User: What is the target, and where does the nanobody sit on it?

Expert: It is an ATP/GTP-binding protein from Dietzia, possibly just one domain of it. The site lies across beta strands that mix hydrophobic and polar side chains.

User: Here are the starting sequences, each numbered sequentially rather than by an antibody scheme.

Target: MARGIASDAAATIGIEAIDIGIVPEDIEGRVGLVGMPVWMWVENPSPETIGPMQRVVTSGPVVVTLNATMLAVGWDMGDGGHQLCAGALAPYTPYTDVAGDSPSPTCGYRYSRSSLRQPGEKFEVTATSTWQVTWTATTPAGATGGVIPMARSSSTNIKVGENQVLVLPGRPGA

Nanobody: QVQLQESGGGLVQPGGSLRLSCAASGTTLAISLFGWYRQAPGKERELVASIFGESSITYAESVEGRFTISRDNVKNTLYLQMNSLKPEDTAMYYCRDESSTSWGQGTQVTVSS

Computed backbone of the complex, before any changes:
Amino acid sequence: MARGIASDAAATIGIEAIDIGIVPEDIEGRVGLVGMPVWMWVENPSPETIGPMQRVVTSGPVVVTLNATMLAVGWDMGDGGHQLCAGALAPYTPYTDVAGDSPSPTCGYRYSRSSLRQPGEKFEVTATSTWQVTWTATTPAGATGGVIPMARSSSTNIKVGENQVLVLPGRPGA
Amino acid sequence: QVQLQESGGGLVQPGGSLRLSCAASGTTLAISLFGWYRQAPGKERELVASIFGESSITYAESVEGRFTISRDNVKNTLYLQMNSLKPEDTAMYYCRDESSTSWGQGTQVTVSS
Repeated sequence: MARGIASDAAATIGIEAIDIGIVPEDIEGRVGLVGMPVWMWVENPSPETIGPMQRVVTSGPVVVTLNATMLAVGWDMGDGGHQLCAGALAPYTPYTDVAGDSPSPTCGYRYSRSSLRQPGEKFEVTATSTWQVTWTATTPAGATGGVIPMARSSSTNIKVGENQVLVLPGRPGA
Repeated sequence: QVQLQESGGGLVQPGGSLRLSCAASGTTLAISLFGWYRQAPGKERELVASIFGESSITYAESVEGRFTISRDNVKNTLYLQMNSLKPEDTAMYYCRDESSTSWGQGTQVTVSS
């Protein structure tokens, strides 16, 4: 009874995948470089994307309280590498031009190879937010509770060029 | 494509121990929410244990103190150490990657005298 009410309430609590912020962006003319810092963050953050959220549901004598907390955003960087960014630091730090080539203070990555050998010459970057929905219930038979783990994923692409290698006069041919 | 391969199930006497393994590919344990589920005949699948990150571990009340979930991020393998096994632990055990909603094929655990 209470577990079923909690499960139904968690499914409709409104947890959404994050709106990915990343530099360089996947737009024409934007290319990252190997070894340069990539910044990742949550664009347009809200309780639905980074929490916290609470919901109280009453069904007859049963009262269920749910608390949803985003624990972290895991980033699959598309190159076989990954980064885990703690939820307590969400929405992380958006890049601005004043940062220059500084690494993100809260959520960042560096590629060790270009994306040129990937489909479309881009890495697919997948962000997965992991949530913990803790619930408690008051029933005529007493108190009960549990935990419902949940995750939401979104994706984007990033183009990473090689470090600029100028073709110089006299460079040995292959 | 996420692939999950469970192993380590078998027949064991009450009070015995088993260690289940789930080898994962196409997903990264270190950044993903993973869980062990079980399904006894005629019953719904139920969460047994989940793990995320270094310290976010949850157990079902029925197994707390007896089962231990763990992972090896280098081998990309999830484990479930099951001690003090009871007949009621008899079920098909599945690992699940919650990030991709992928399931393994399952490994049977049977606890009988």

What touches what?

Expert: Every structure and binding outcome here is computed, not measured. In the nanobody's CDR1, T28 and A30 rest on target H82, I31 on target G74, W75, D76, H82 and L84, and L33 on target T130, P149 and M150. In CDR2, F52 covers target L71, A72, L84 and T130, while T58 meets target V147. Framework L47 touches target P149, and CDR3's S99 touches target T128.

User: What does the nanobody mutation T28→L do?

Expert: Predicted affinity falls. Threonine lies against target H82, whereas leucine only grazes target D76, probably a poor partner for a greasy side chain. New contacts elsewhere, including a salt bridge from binder E46 to target R3, do not compensate.

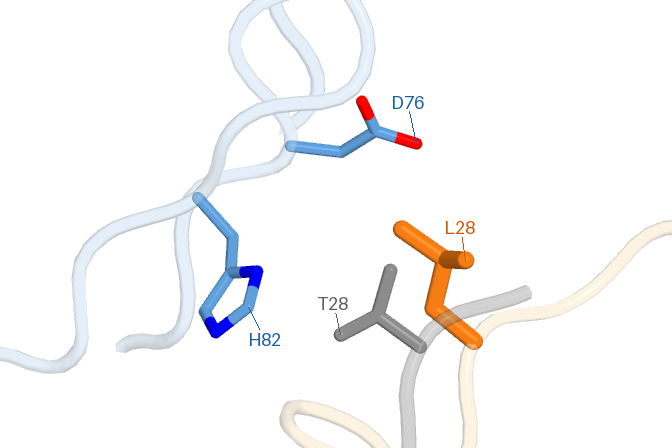
T28→L near target D76 and H82, with the old side chain gray, the new one orange and target residues blue. Each close-up shows one of several predicted models, with close polar atoms joined by dashes; the text goes by what most predictions agree on, which may be fewer bonds.

User: And I31→L/L33→I/E98→V/S99→T, across CDR1 and CDR3?

Expert: Predicted affinity falls sharply, and the nanobody has no reliable placement. Swapping leucine and isoleucine preserves size but moves the branch point, which may spoil the CDR1 packing, though any of these mutations could be responsible.

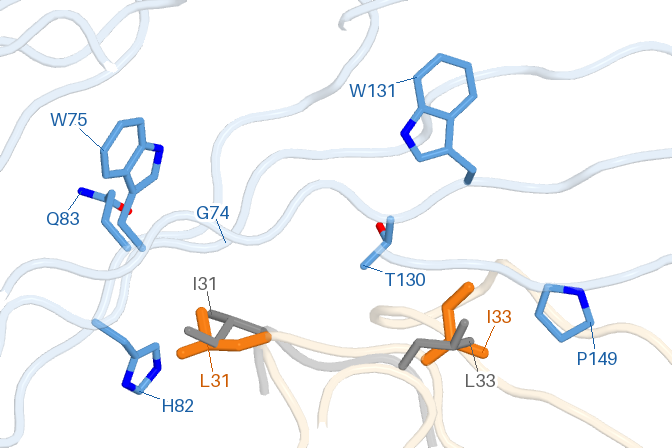
I31→L and L33→I near target W75, H82, T130 and P149.

User: What about I31→T alone?

Expert: It brings a large fall in predicted affinity, with no dependable pose. Threonine is branched like isoleucine but smaller and polar, so the patch around target G74, W75 and L84 likely needs isoleucine's fuller hydrophobic shape.

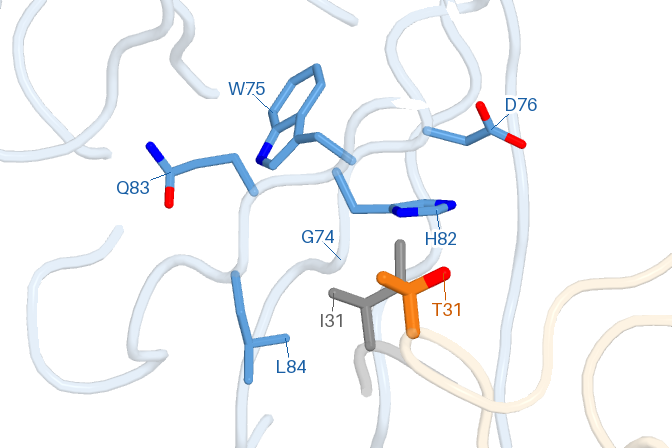
I31→T among target G74, W75, D76, H82 and L84.

User: How does I31→D/F52→N fare?

Expert: Expected affinity falls steeply, and docking becomes uncertain. Both hydrophobic contacts with target L84 give way to polar groups, and aspartate might also repel target D76.

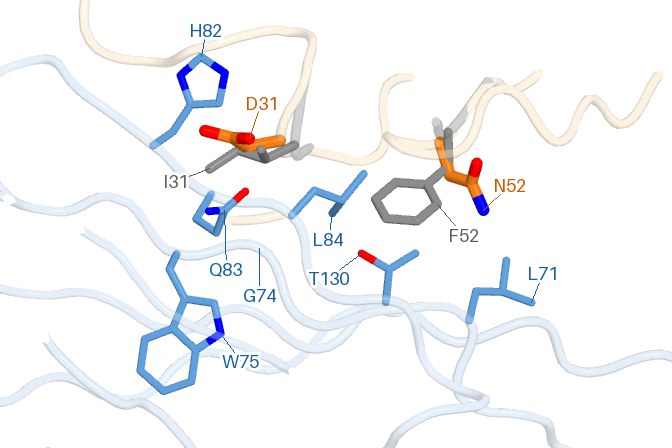
I31→D/F52→N overlaid on the parent's pose, near target L71, H82 and L84.

User: And I31→L/L33→S/F52→P/S56→N?

Expert: Again predicted affinity falls far, without a trustworthy pose. Serine and proline plausibly cover less of the strands than the leucine and phenylalanine they replace, but the individual effects cannot be separated.

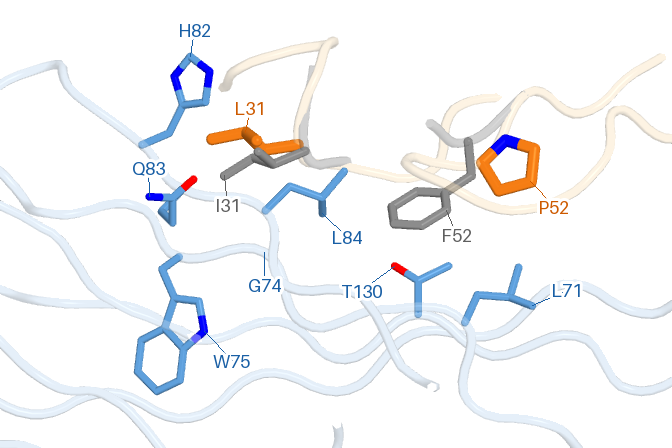
I31→L and F52→P overlaid on the parent's pose, near target L71, H82 and L84.

User: What happens with T28→Q/A30→M/I31→Y/S99→Q?

Expert: Modelled affinity falls heavily, leaving no clear binding position. Every replacement is larger, so crowding around target H82, where the CDR1 residues gather, is one possible cause.

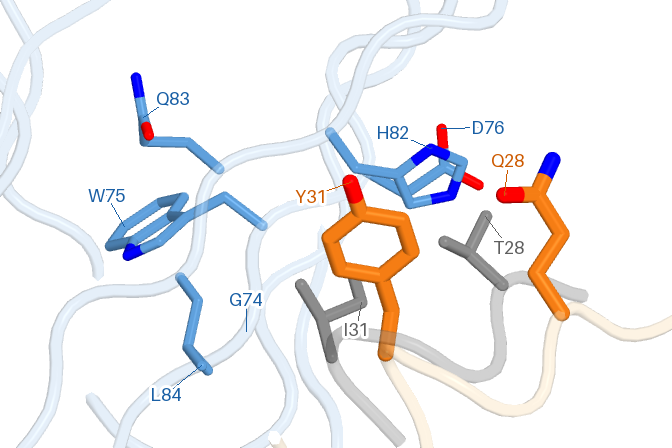
I31→Y and T28→Q near target D76, H82 and L84.

User: How about L33→M/T58→N?

Expert: Predicted affinity rises greatly, and this becomes the parent sequence. Flexible methionine keeps target T130 and P149 but leaves M150. Asparagine still touches target V147, and its amide adds a hydrogen bond to target Q132. Binder E98 also settles against target P149. The hydrogen bond may help, but neither mutation is tested alone.

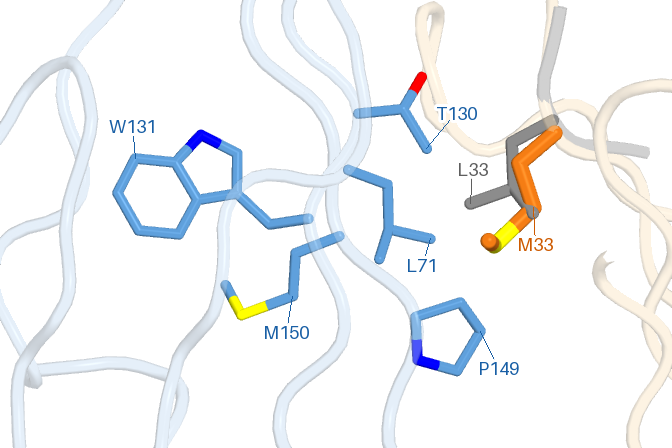
L33→M near target T130, P149 and M150.

User: What does F52→W do to that parent?

Expert: Predicted affinity falls a long way, and no convincing pose remains. Phenylalanine lies across target L71, A72, L84 and T130, where tryptophan's larger ring system may not fit.

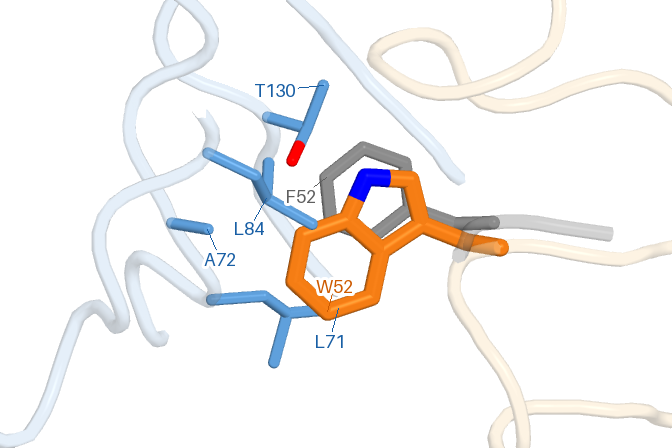
F52→W beside target L71, A72, L84 and T130.

User: And S32→T in CDR1?

Expert: Predicted affinity holds about level, so the parent sequence stays. Neither residue makes lasting contact with the target, which may be why the extra methyl matters little.

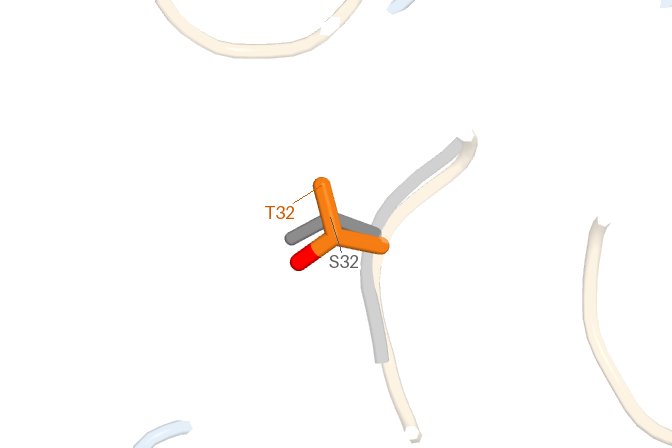
S32→T, with no target residue close enough to draw.

User: What about I31→H/F52→Y?

Expert: There is a steep fall in expected affinity, and the placement is unresolved. Histidine puts a polar ring where isoleucine meets target G74 and H82, and tyrosine adds a hydroxyl to the ring near target L71. Either could disturb the packing.

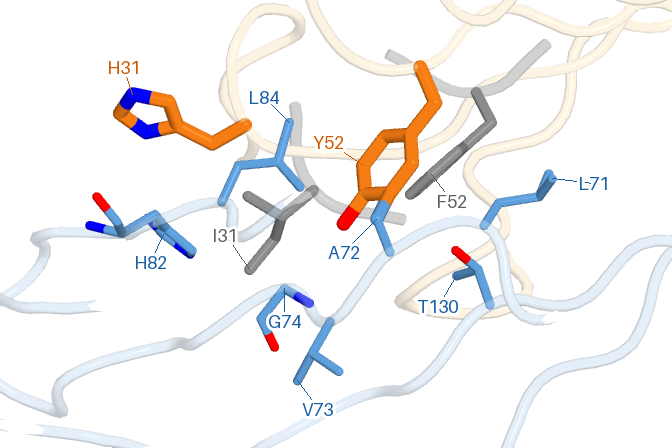
I31→H/F52→Y near target L71, G74, H82 and L84.

User: And I31→D/F52→Q/S56→N/N58→S?

Expert: Predicted affinity falls drastically, with no credible pose. The design gives up the hydrophobic side chains at 31 and 52 along with the amide that bonds to target Q132, and any of these losses could contribute.

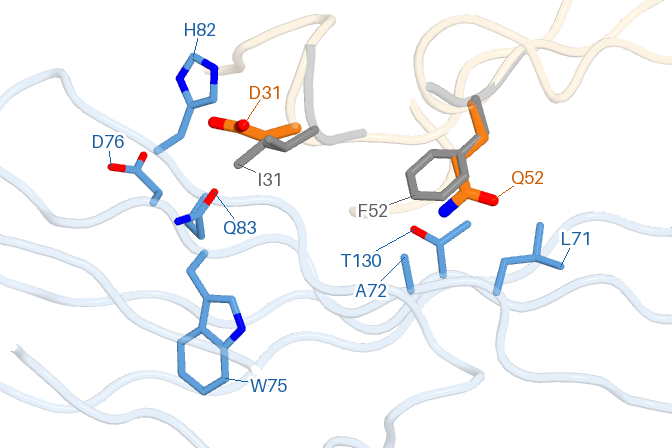
I31→D and F52→Q overlaid on the parent's pose, near target L71, D76 and H82.

User: How does S32→T/M33→V/S56→I/S99→A fare?

Expert: Predicted affinity rises, making this the parent sequence. Isoleucine sits against target L71, which serine only brushed. Valine keeps target T130 but leaves P149, now met by binder S50. Binder T32 grazes target T130, and A99 stays as loosely engaged as serine was. The hydrophobic pairing at 56 is a plausible cause, though not isolated.

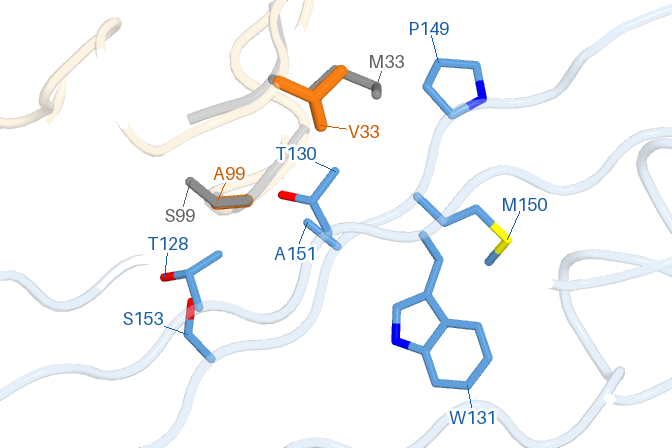
M33→V and S99→A near target T128, T130, P149 and A151.

User: What comes of A30→G/I31→L/F52→Y/I56→V?

Expert: Computed affinity falls sharply, although the nanobody still docks. Compared with the residues they replace, leucine loses target W75 and L84, tyrosine loses L84, and glycine loses its light touch on H82 and L84. Valine keeps target L71. Uncovering hydrophobic L84 may be the shared cost.

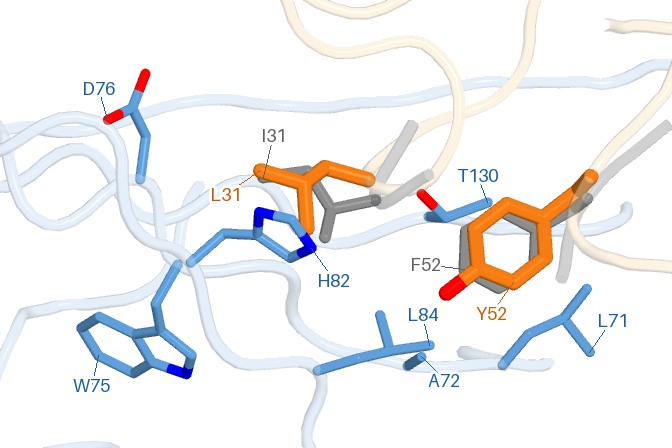
I31→L and F52→Y near target L71, W75, H82 and L84.

User: What about F52→W on the current parent sequence?

Expert: Predicted affinity falls greatly here too, without a settled pose. The same result in a different background suggests that tryptophan itself suits the surface around target L71 and L84 poorly.

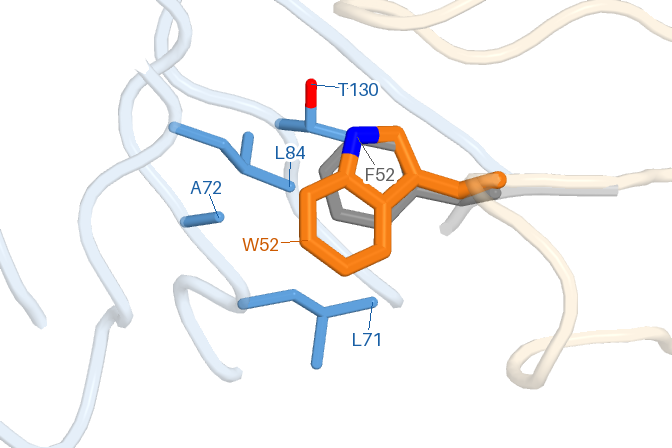
F52→W near target L71, A72, L84 and T130.

User: And A30→G/F34→M?

Expert: Predicted affinity falls. Glycine loses alanine's faint contact with target H82, and binder I31 slips off target W75. Position 34 has no steady target contact either way, so a looser CDR1 is possible, but the contacts do not settle the cause.

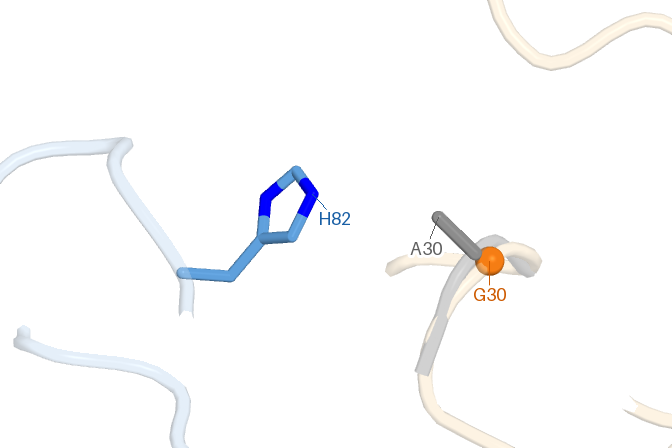
A30→G beside target H82.

User: What does G53→P do in CDR2?

Expert: Predicted affinity rises, and the mutation joins the parent sequence. Glycine makes no lasting contact, while proline's ring rests on target L84 and T130. Binder F52 shifts from target A72 and L84 toward W131, Q132 and P149, and binder I31 also leaves L84. Proline probably takes over that hydrophobic spot and may stiffen the loop.

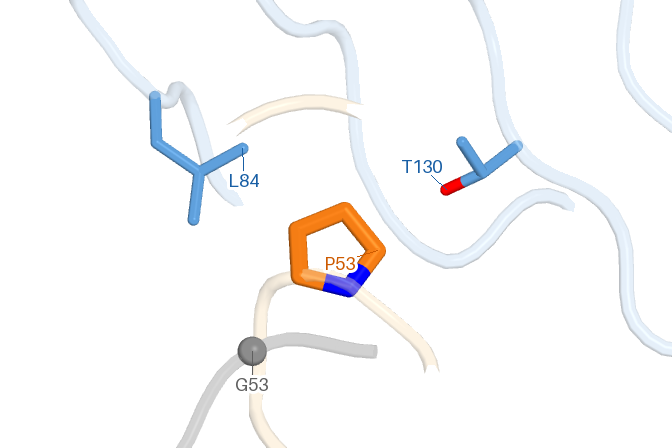
G53→P beside target L84 and T130.

User: And T28→I/S50→D/F52→G/P53→E?

Expert: Predicted affinity falls dramatically, and no pose is dependable. The aromatic ring disappears, and acidic groups replace residues touching target P149 and L84, which likely suits those nonpolar surfaces badly. The mutations' separate shares are unknown.

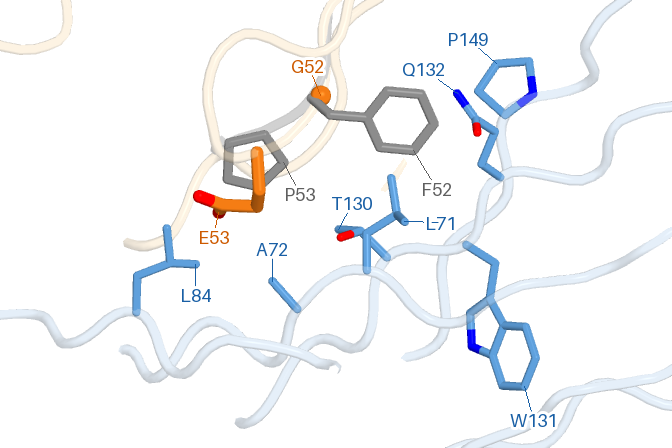
F52→G and P53→E overlaid on the parent's pose, near target L71, L84, T130 and P149.

User: Which design is best overall?

Expert: The one carrying S32→T/L33→V/G53→P/S56→I/T58→N/S99→A relative to the start. Its predicted affinity is far higher, and its interface is modelled with confidence.

Sequence: QVQLQESGGGLVQPGGSLRLSCAASGTTLAITVFGWYRQAPGKERELVASIFPESIINYAESVEGRFTISRDNVKNTLYLQMNSLKPEDTAMYYCRDEASTSWGQGTQVTVSS

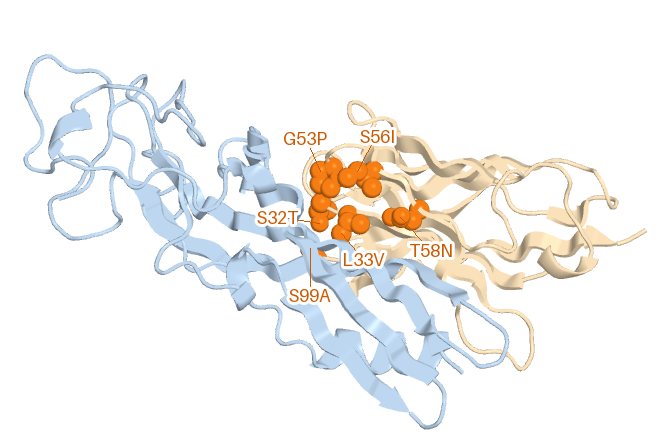
The whole final complex, with the target pale blue, the binder pale orange and side chains differing from the start as orange spheres.

User: So what does this target want from a binder?

Expert: The predictions favor closely fitted hydrophobic side chains across its strands. That means binder I31 against target G74, W75, D76 and H82, binder F52 between target L71 and P149, and binder P53 on target L84 and T130. Threonine is preferred to leucine at binder position 28, beside target H82.

With less certainty, because they arrive in combinations, the predictions favor valine or methionine at 33 near target T130, isoleucine at 56, and asparagine at 58 by target V147. The final model shows neither the packing of binder I56 on target L71 nor the hydrogen bond to target Q132, so these may be dispensable.

They disfavor threonine at 31 and tryptophan at 52. Every other design replacing I31 or F52 also falls in predicted affinity, even with similar side chains, as do those with glycine at 30, though these all carry several mutations.